# Mutating a helical minibinder against a BadM/Rrf2 family regulator

The surface this binder covered was mostly one helical stretch near the C-terminus of its target, a BadM/Rrf2 family transcriptional regulator from Myxococcota. It offered a strip of aliphatic and aromatic side chains bordered by polar and acidic ones.

Target sequence: MRLSTKTRYGVRAIFDIAYHGQDQPGVAAQAKDIARREDIPLRYLEQIFQDLKRAGLVESKRGPRGGYSLKRSAEEITLGDVVRALQGPIEEMFVVEDTAQNSSARPRRARQSASAGAAEGSAPATELGSRAITSRTVTVALWRELATHVSQWFDSVSISDLVLRGEELGLPRAGAGQPMYYI

Starting binder, 63 residues: SIIRMLRKKIRILRKIKRTLERLMAATPDKNSPEYKALMQFYRLVKRMLRESIRELRRREAQQ

Structure prediction before any mutation:
């Protein structure tokens, strides 16, 4: 039902890269600077970046200007992309019902009971299909529908949208006016 | 545009809200952990909707 701590930190890390102007070629954000700005444990952030890199959302550079940069533009990266990279399919956030249907459902007992009435169950498939729909069948369908809509919502929010929100809220940018001001 | 994006997000949140209402109605034990988790999510979605609609109205009034 909720985003994992790993996912929340991952969203902040990608936002930080996009918001603080590290999207330029040859300039990457160092993990230690991101960790300090975002209050994320550095070792945990480095694990997060490995997953984001594996998913094709960030890339790393070695050397004295090394660090992490976006591999795709902030407009092309969504919250859904980050969730899937760090937490897996969004639909799995809603798999909270027990999977014991296979173990607690004893179809052999229902089959023994149904043998007396099984011949009567040849009513029209449309009407039987409606009556065979149980509350579990309906709730499974509704859970899948929910997961689809939540996935759509996450995919409707780009990192660029978050950057625009930060600008509207007046969030200061790292190094704003410092290097350019002295030139 | 930000207005178009807010309208899309509000439309999706309304679908989520309606689906949650149906799930809660299909969950007979209102004391179950499942129902309580659905209710918590429902309250969050209602809050997000209220905030998004308020933001949309603010931006439309500035046009």
């Amino acid at each position: 039902m909720r985003l994992s701590t790993k996912t929340r930190y991952g969203v902040r890390a990608i936002f930080d890269i996009a918001y603080h102007g590290q999207d330029q070629p040859g300039v990457a954000a160092q993990a230690k600077d991101i960790a300090r700005r975002e209050d994320i444990p550095l070792r945990y952030l480095e694990q997060i970046f490995q997953d984001l890199k594996r998913a094709g959302l960030v890339e790393s550079k070695r050397g004295p200007r090394g660090g992490y940069s976006l591999k795709r533009s902030a407009e092309e990266i969504t919250l859904g992309d980050v969730v899937r990279a760090l937490q897996g399919p969004i639909e799995e956030m809603f798999v909270v019902e027990d999977t014991a249907q296979n173990s607690s459902a004893r179809p052999r007992r229902a089959r023994q009971s149904a043998s007396a009435g099984a011949a009567e169950g040849s009513a029209p498939a449309t009407e039987l299909g409606s009556r065979a729909i149980t509350s579990r069948t309906v709730t499974v369908a509704l859970w899948r529908e929910l997961a689809t809509h939540v996935s759509q919502w996450f995919d409707s929010v780009s990192i660029s949208d978050l950057v625009l929100r930060g600008e509207e809220l007046g969030l200061p940018r790292a190094g704003a006016g410092q290097p350019m001001y002295y030139i | 545009s930000i207005i178009r994006m807010l309208r899309k997000k509000i439309r999706i949140l309304r679908k989520i809200k309606r689906t949650l209402e149906r799930l809660m109605a299909a969950t007979p034990d209102k004391n179950s952990p499942e129902y309580k988790a659905l209710m918590q999510f429902y309250r969050l979605v209602k809050r997000m909707l209220r905030e998004s609609i308020r933001e949309l109205r603010r931006r439309e009034a500035q046009q």

All structures here were predicted, and each binding outcome was computed from them rather than measured.

In the starting model, the binder's first helix ran along the target from Leu142 and Trp143, past Leu146, His149, Val150 and Trp153, to Asp161. Its second helix met some of the same residues and reached the target's Glu168. Each variant below was made from the best design so far, and all mutations were in the binder.

## 1. Isoleucine in place of Glu60

Isoleucine in place of Glu60 was predicted to be favorable for binding. Neither side chain, near the end of the second helix, made lasting contact with the target, so the contacts did not explain the gain. Removing a negative charge may have suited the acidic target surface nearby, but that is a guess. This variant became the best design so far.

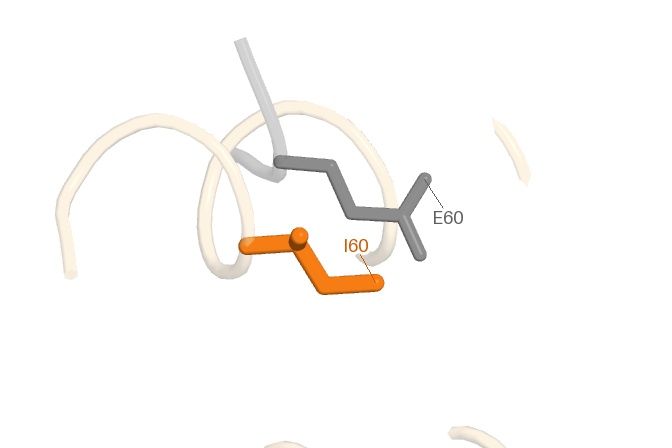
Isoleucine in place of Glu60, with no target residue close enough to draw; close-ups show the old side chain in gray, the new one in orange and target residues in blue. Each close-up shows one of several predicted models, with close polar atoms joined by dashes; the discussion ignores those that don't recur across predictions.

## 2. Aspartate in place of Arg22 and Glu55

With aspartate in place of both Arg22 and Glu55, predicted binding was worse than that of the best design so far. Arg22, in the first helix, had rested against the target's Leu142 and formed a salt bridge with its Glu145. Asp22 kept only the leucine contact. On the second helix, Asp55 traded an awkward approach to the target's Glu168 for a salt bridge with its Arg165. The lost bridge or aspartate's poor helix propensity may have outweighed that benefit, though the two mutations were not separated.

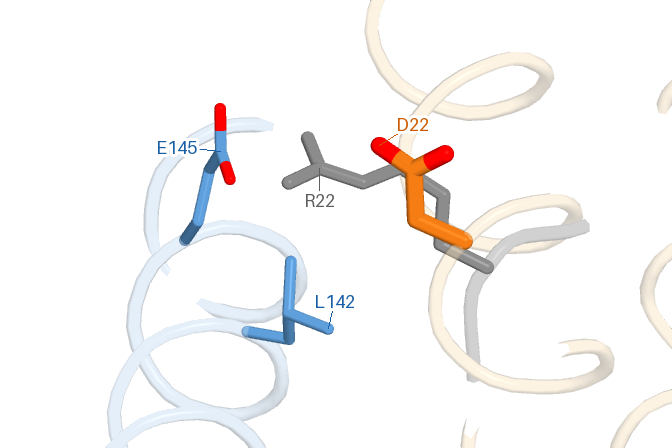
Aspartate in place of Arg22, with the target's Leu142 and Glu145.

## 3. Leucine in place of Ala26

Leucine in place of Ala26 left predicted affinity about where it was. The alanine, late in the first helix, had only grazed the target's Thr139, and the leucine just brushed its Val138 and Leu142. At this rim of the interface, the extra hydrophobic bulk apparently buried too little surface to matter. Ala26 stayed.

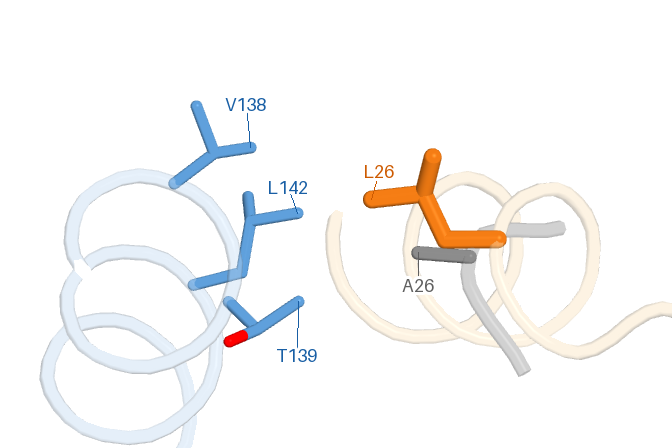
Leucine in place of Ala26, with the target's Val138, Thr139 and Leu142.

## 4. Arginine in place of Leu20, phenylalanine in place of Arg59

Arginine in place of Leu20, together with phenylalanine in place of Arg59, was predicted to be strongly unfavorable for binding. The complex could no longer be modelled reliably, so there were no new contacts to read. Leu20 had lain against the target's Leu146, and Arg59 had paired with its Glu168. Putting a charge into a leucine-to-leucine contact is usually costly, which made position 20 the likelier culprit without proving it.

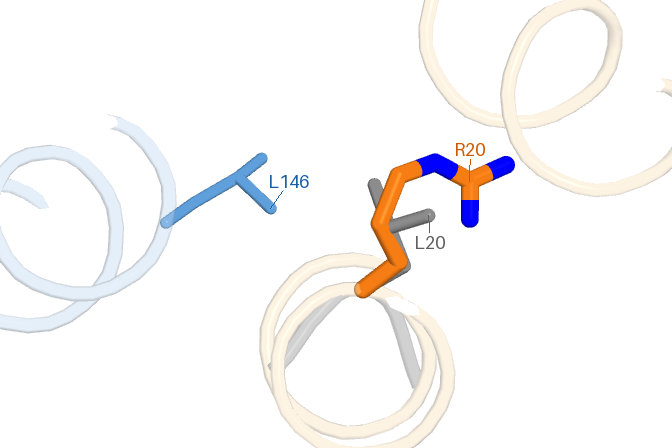
Arginine in place of Leu20, with the target's Leu146.

## 5. Glutamine in place of Leu13, glutamate in place of Arg47

Modelled binding with glutamine in place of Leu13 and glutamate in place of Arg47 fell below that of the best design so far. Leu13, in the first helix, had sat against the target's Trp153, whereas glutamine hardly reached it. The binder's Lys9 also lost its contact with the target's Ser156. Position 47 had no stable target contact either way. Poorer coverage of the tryptophan ring was a plausible cause, although the charge reversal could have contributed.

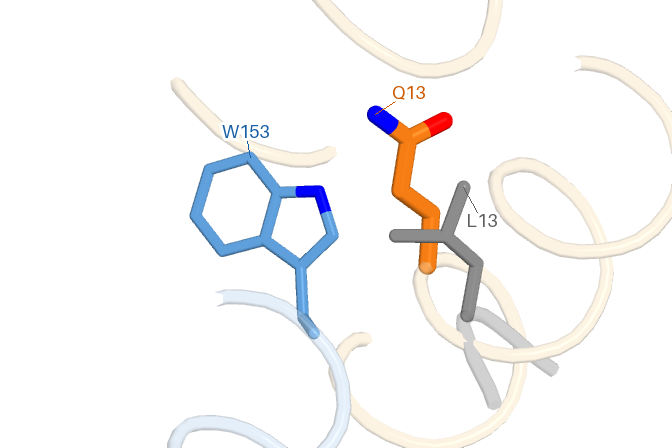
Glutamine in place of Leu13, with the target's Trp153.

## 6. Alanine in place of Leu13, tyrosine in place of Leu23

Alanine in place of Leu13, combined with tyrosine in place of Leu23, sharply weakened predicted affinity. No trustworthy binding geometry emerged. Leu13 had covered the target's Trp153, while Leu23 had nestled among its Leu142, Trp143 and Leu146. Alanine may have left a gap at one site while tyrosine crowded the other, and either could have been enough.

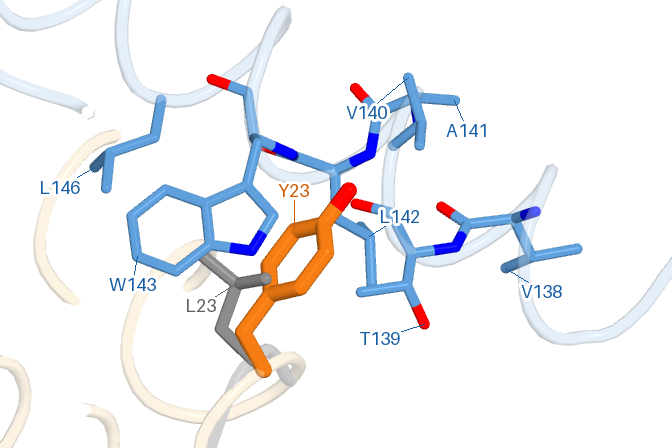
Tyrosine in place of Leu23, laid onto the earlier design's pose, with the target's Val138 through Trp143 and Leu146.

## 7. Tryptophan in place of Leu23

Tryptophan in place of Leu23 was computed to be highly unfavorable for binding. This single mutation was enough to leave the binder's placement uncertain. Leucine had touched three hydrophobic target residues at once, Leu142, Trp143 and Leu146. Read alongside the tyrosine variant, the result suggested a snug site with little room for a large, rigid ring.

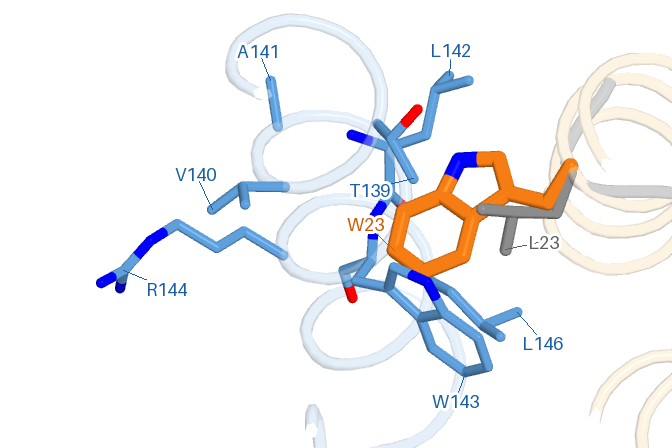
Tryptophan in place of Leu23, laid onto the earlier design's pose, with the target's Thr139 through Arg144 and Leu146.

## 8. Glycine in place of Lys15, asparagine in place of Arg59

With glycine in place of Lys15 and asparagine in place of Arg59, expected binding was far worse than that of the best design so far. The prediction gave no dependable arrangement of the two chains. Lys15 had leaned on the target's His149, and Arg59 had bridged to its Glu168. Glycine removes the side chain and tends to loosen a helix, so it may have unsettled the middle of the first one, but it was not tested alone.

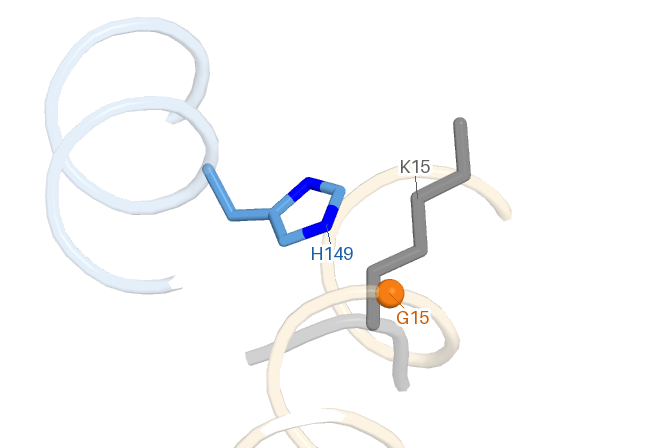
Glycine in place of Lys15, with the target's His149.

## 9. Tyrosine in place of Arg59

Tyrosine in place of Arg59 left modelled affinity essentially unchanged. The salt bridge to the target's Glu168 became a hydrogen bond, and the binder's Glu55 picked up a salt bridge with the target's Arg165. Either these interactions compensated, or the original bridge had contributed little. Arg59 was retained.

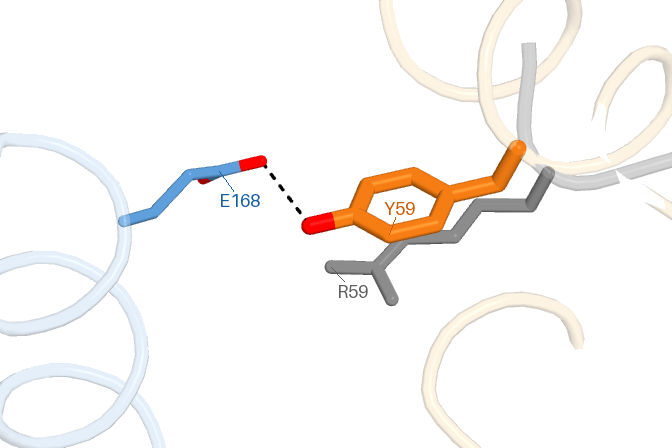
Tyrosine in place of Arg59, with the target's Glu168.

## 10. Leucine in place of Met5

Leucine in place of Met5 was predicted to be very unfavorable for binding. Both residues touched the target's Asp161, but contacts changed elsewhere along the first helix. The binder's Ile2 gained one with the target's Glu168, while its Lys9, Ile12 and Leu13 lost theirs with the target's Ser156, Gln152 and Trp153, respectively. Branched leucine may have fitted less easily than flexible methionine, shifting the helix away from those partners.

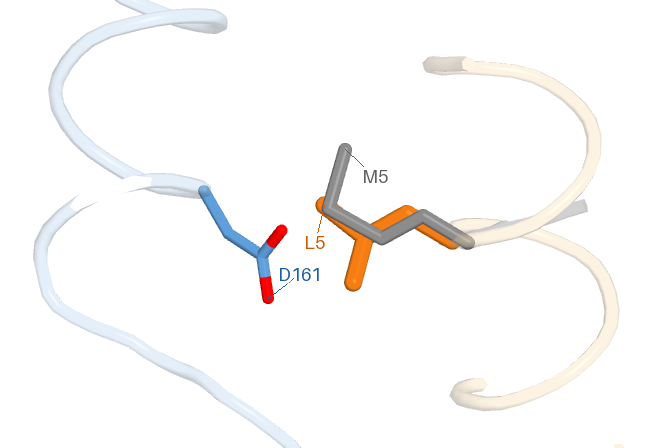
Leucine in place of Met5, with the old binder laid onto the new pose and the target's Asp161 drawn.

## 11. Leucine in place of Ile12

Predicted binding with leucine in place of Ile12 was worse than that of the best design so far. The leucine still met the target's Gln152 and Trp153, but the binder's Lys9, one turn away, lost touch with the target's Ser156. The two isomers differ in where they branch, so shape presumably mattered here beyond hydrophobicity.

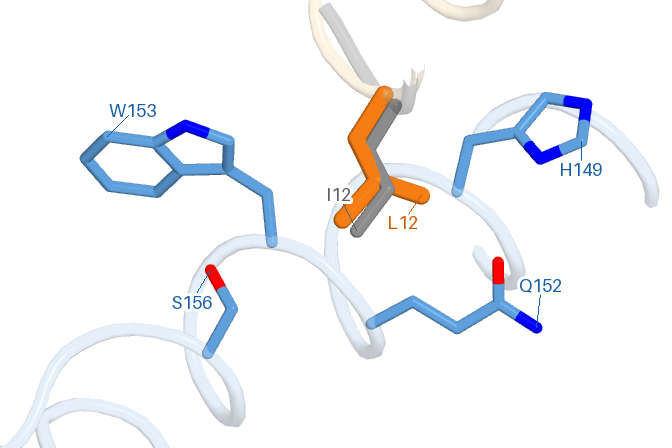
Leucine in place of Ile12, with the target's His149, Gln152, Trp153 and Ser156.

## 12. Histidine in place of Arg59

Histidine in place of Arg59 made no real difference to computed affinity. The salt bridge with the target's Glu168 disappeared, and histidine found no regular partner. The bridge therefore looked dispensable, as exposed ion pairs often are. That also pointed toward positions 20 and 15 as the main trouble in variants 4 and 8. The mutation was not carried forward.

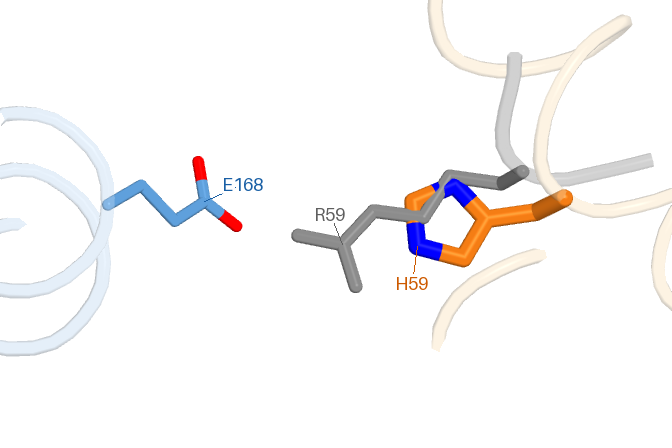
Histidine in place of Arg59, with the target's Glu168.

## 13. Tryptophan in place of Leu20

Tryptophan in place of Leu20 was expected to be severely unfavorable for binding. The model could not place the binder with any certainty. Leu20 had fitted against the target's Leu146, and a much larger side chain probably had no room there. Together with the arginine variant, this suggested a need for a compact, nonpolar residue.

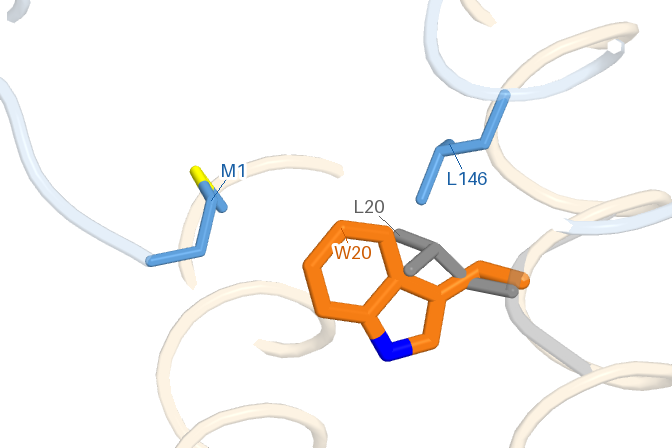
Tryptophan in place of Leu20, laid onto the earlier design's pose, with the target's Met1 and Leu146.

## 14. Arginine in place of Lys9, glycine in place of Ala37

With arginine in place of Lys9 and glycine in place of Ala37, predicted binding was far better than that of the best design so far. Lys9 had touched the target's Ser156 and formed a salt bridge with its Asp161. Arginine kept both interactions, added a hydrogen bond to the Ser156 backbone and also lay against the target's Val157. Its broad guanidinium group can serve several acceptors at once.

Position 37, in the second helix, had no persistent target contact before or after. Arginine was thus the more obvious explanation, but neither mutation was tested alone. Both were carried forward in the new best design so far.

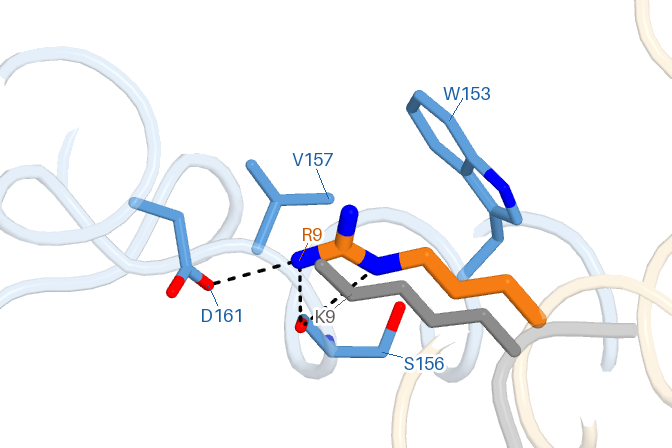
Arginine in place of Lys9, with the target's Trp153, Ser156, Val157 and Asp161.

## 15. Histidine in place of Leu13

Histidine in place of Leu13 greatly weakened predicted affinity. It kept the contact with the target's Trp153 and even added a hydrogen bond to it. That bond may not have repaid the cost of taking a polar ring out of water. As with the glutamine and alanine variants, the result fitted a preference for a substantial nonpolar side chain here.

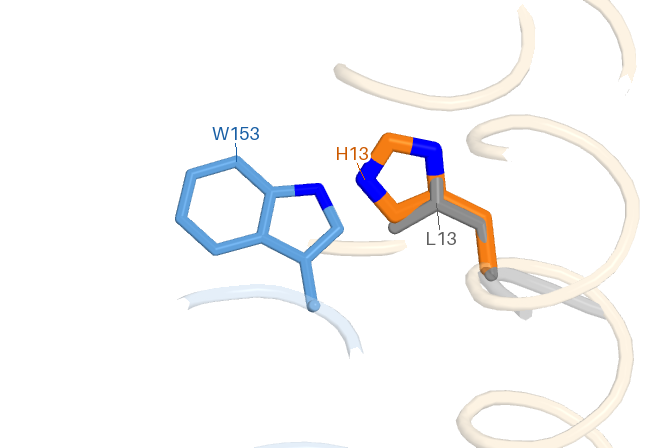
Histidine in place of Leu13, with the target's Trp153.

## 16. Glutamine in place of Lys15, leucine in place of Ile16

Glutamine in place of Lys15, paired with leucine in place of Ile16, was modelled as unfavorable for binding. Gln15 stayed against the target's His149 and gained a hydrogen bond to it. Leu16 kept isoleucine's contacts with the target's His149 and Val150 and also reached its Leu146. The added contacts did not explain the decline, and it could not be assigned to either mutation.

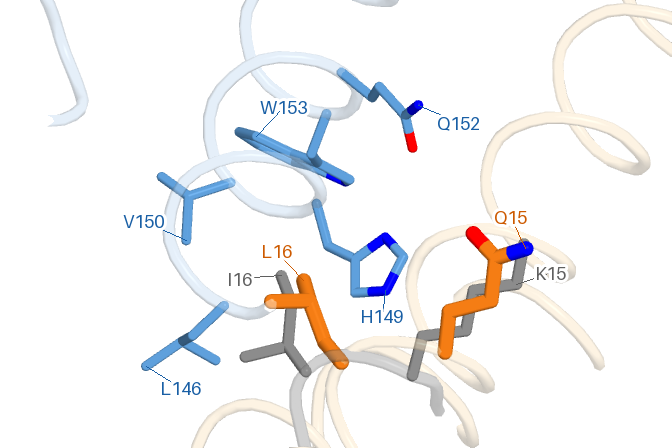
Leucine in place of Ile16 and glutamine in place of Lys15, with the target's Leu146, His149, Val150, Gln152 and Trp153.

## 17. Methionine in place of Phe41

Computed binding with methionine in place of Phe41 was on par with that of the best design so far. From the second helix, phenylalanine had contacted the target's Met1, Leu146 and Val150. Methionine kept the first and exchanged the others for the target's Phe94 and Trp143. One set of hydrophobic contacts seemed to substitute for another, and Phe41 stayed.

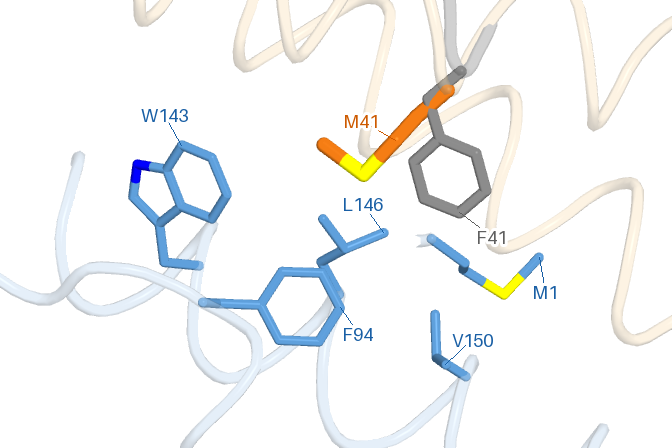
Methionine in place of Phe41, with the target's Met1, Phe94, Trp143, Leu146 and Val150.

## The final design and what this target wants

Variant 14 was the best overall, with isoleucine in place of Glu60, arginine in place of Lys9 and glycine in place of Ala37. Its interface was modelled with confidence, and its predicted binding was far better than that of the starting design.

Final sequence: SIIRMLRKRIRILRKIKRTLERLMAATPDKNSPEYKGLMQFYRLVKRMLRESIRELRRRIAQQ

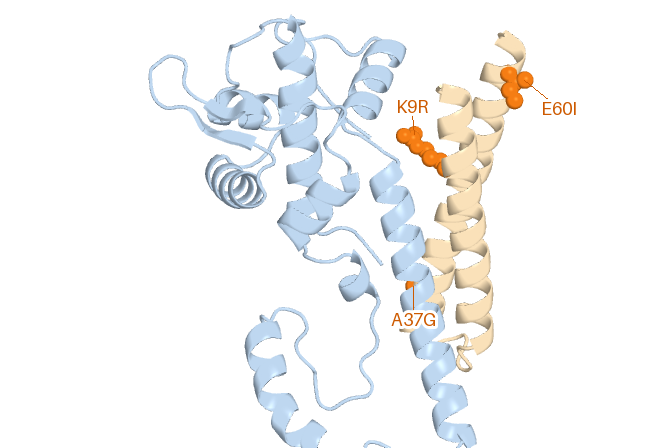
The whole final complex, with the target in pale blue, the binder in pale orange and side chains that differ from the start as orange spheres.

The predictions favored a closely fitted first helix along the target's hydrophobic strip. That meant binder leucines at position 13 against the target's Trp153, at 20 against its Leu146, and at 23 among its Leu142, Trp143 and Leu146. They also favored keeping the binder's Met5 and Ile12, and less certainly its Lys15, Ile16 and Arg22, which were only changed in pairs. At position 9, arginine reaching the target's Asp161 and Ser156 backbone belonged to the best design, though it arrived together with Gly37.

There was more freedom at binder positions 26 and 59, and position 41 accepted either phenylalanine or methionine. The predictions argued against bulky rings at 20 or 23, polar residues at 13, and assuming that leucine can safely replace a similar side chain. Above all, they favored preserving the nonpolar fit along the strip, even when a substitute offered an extra hydrogen bond.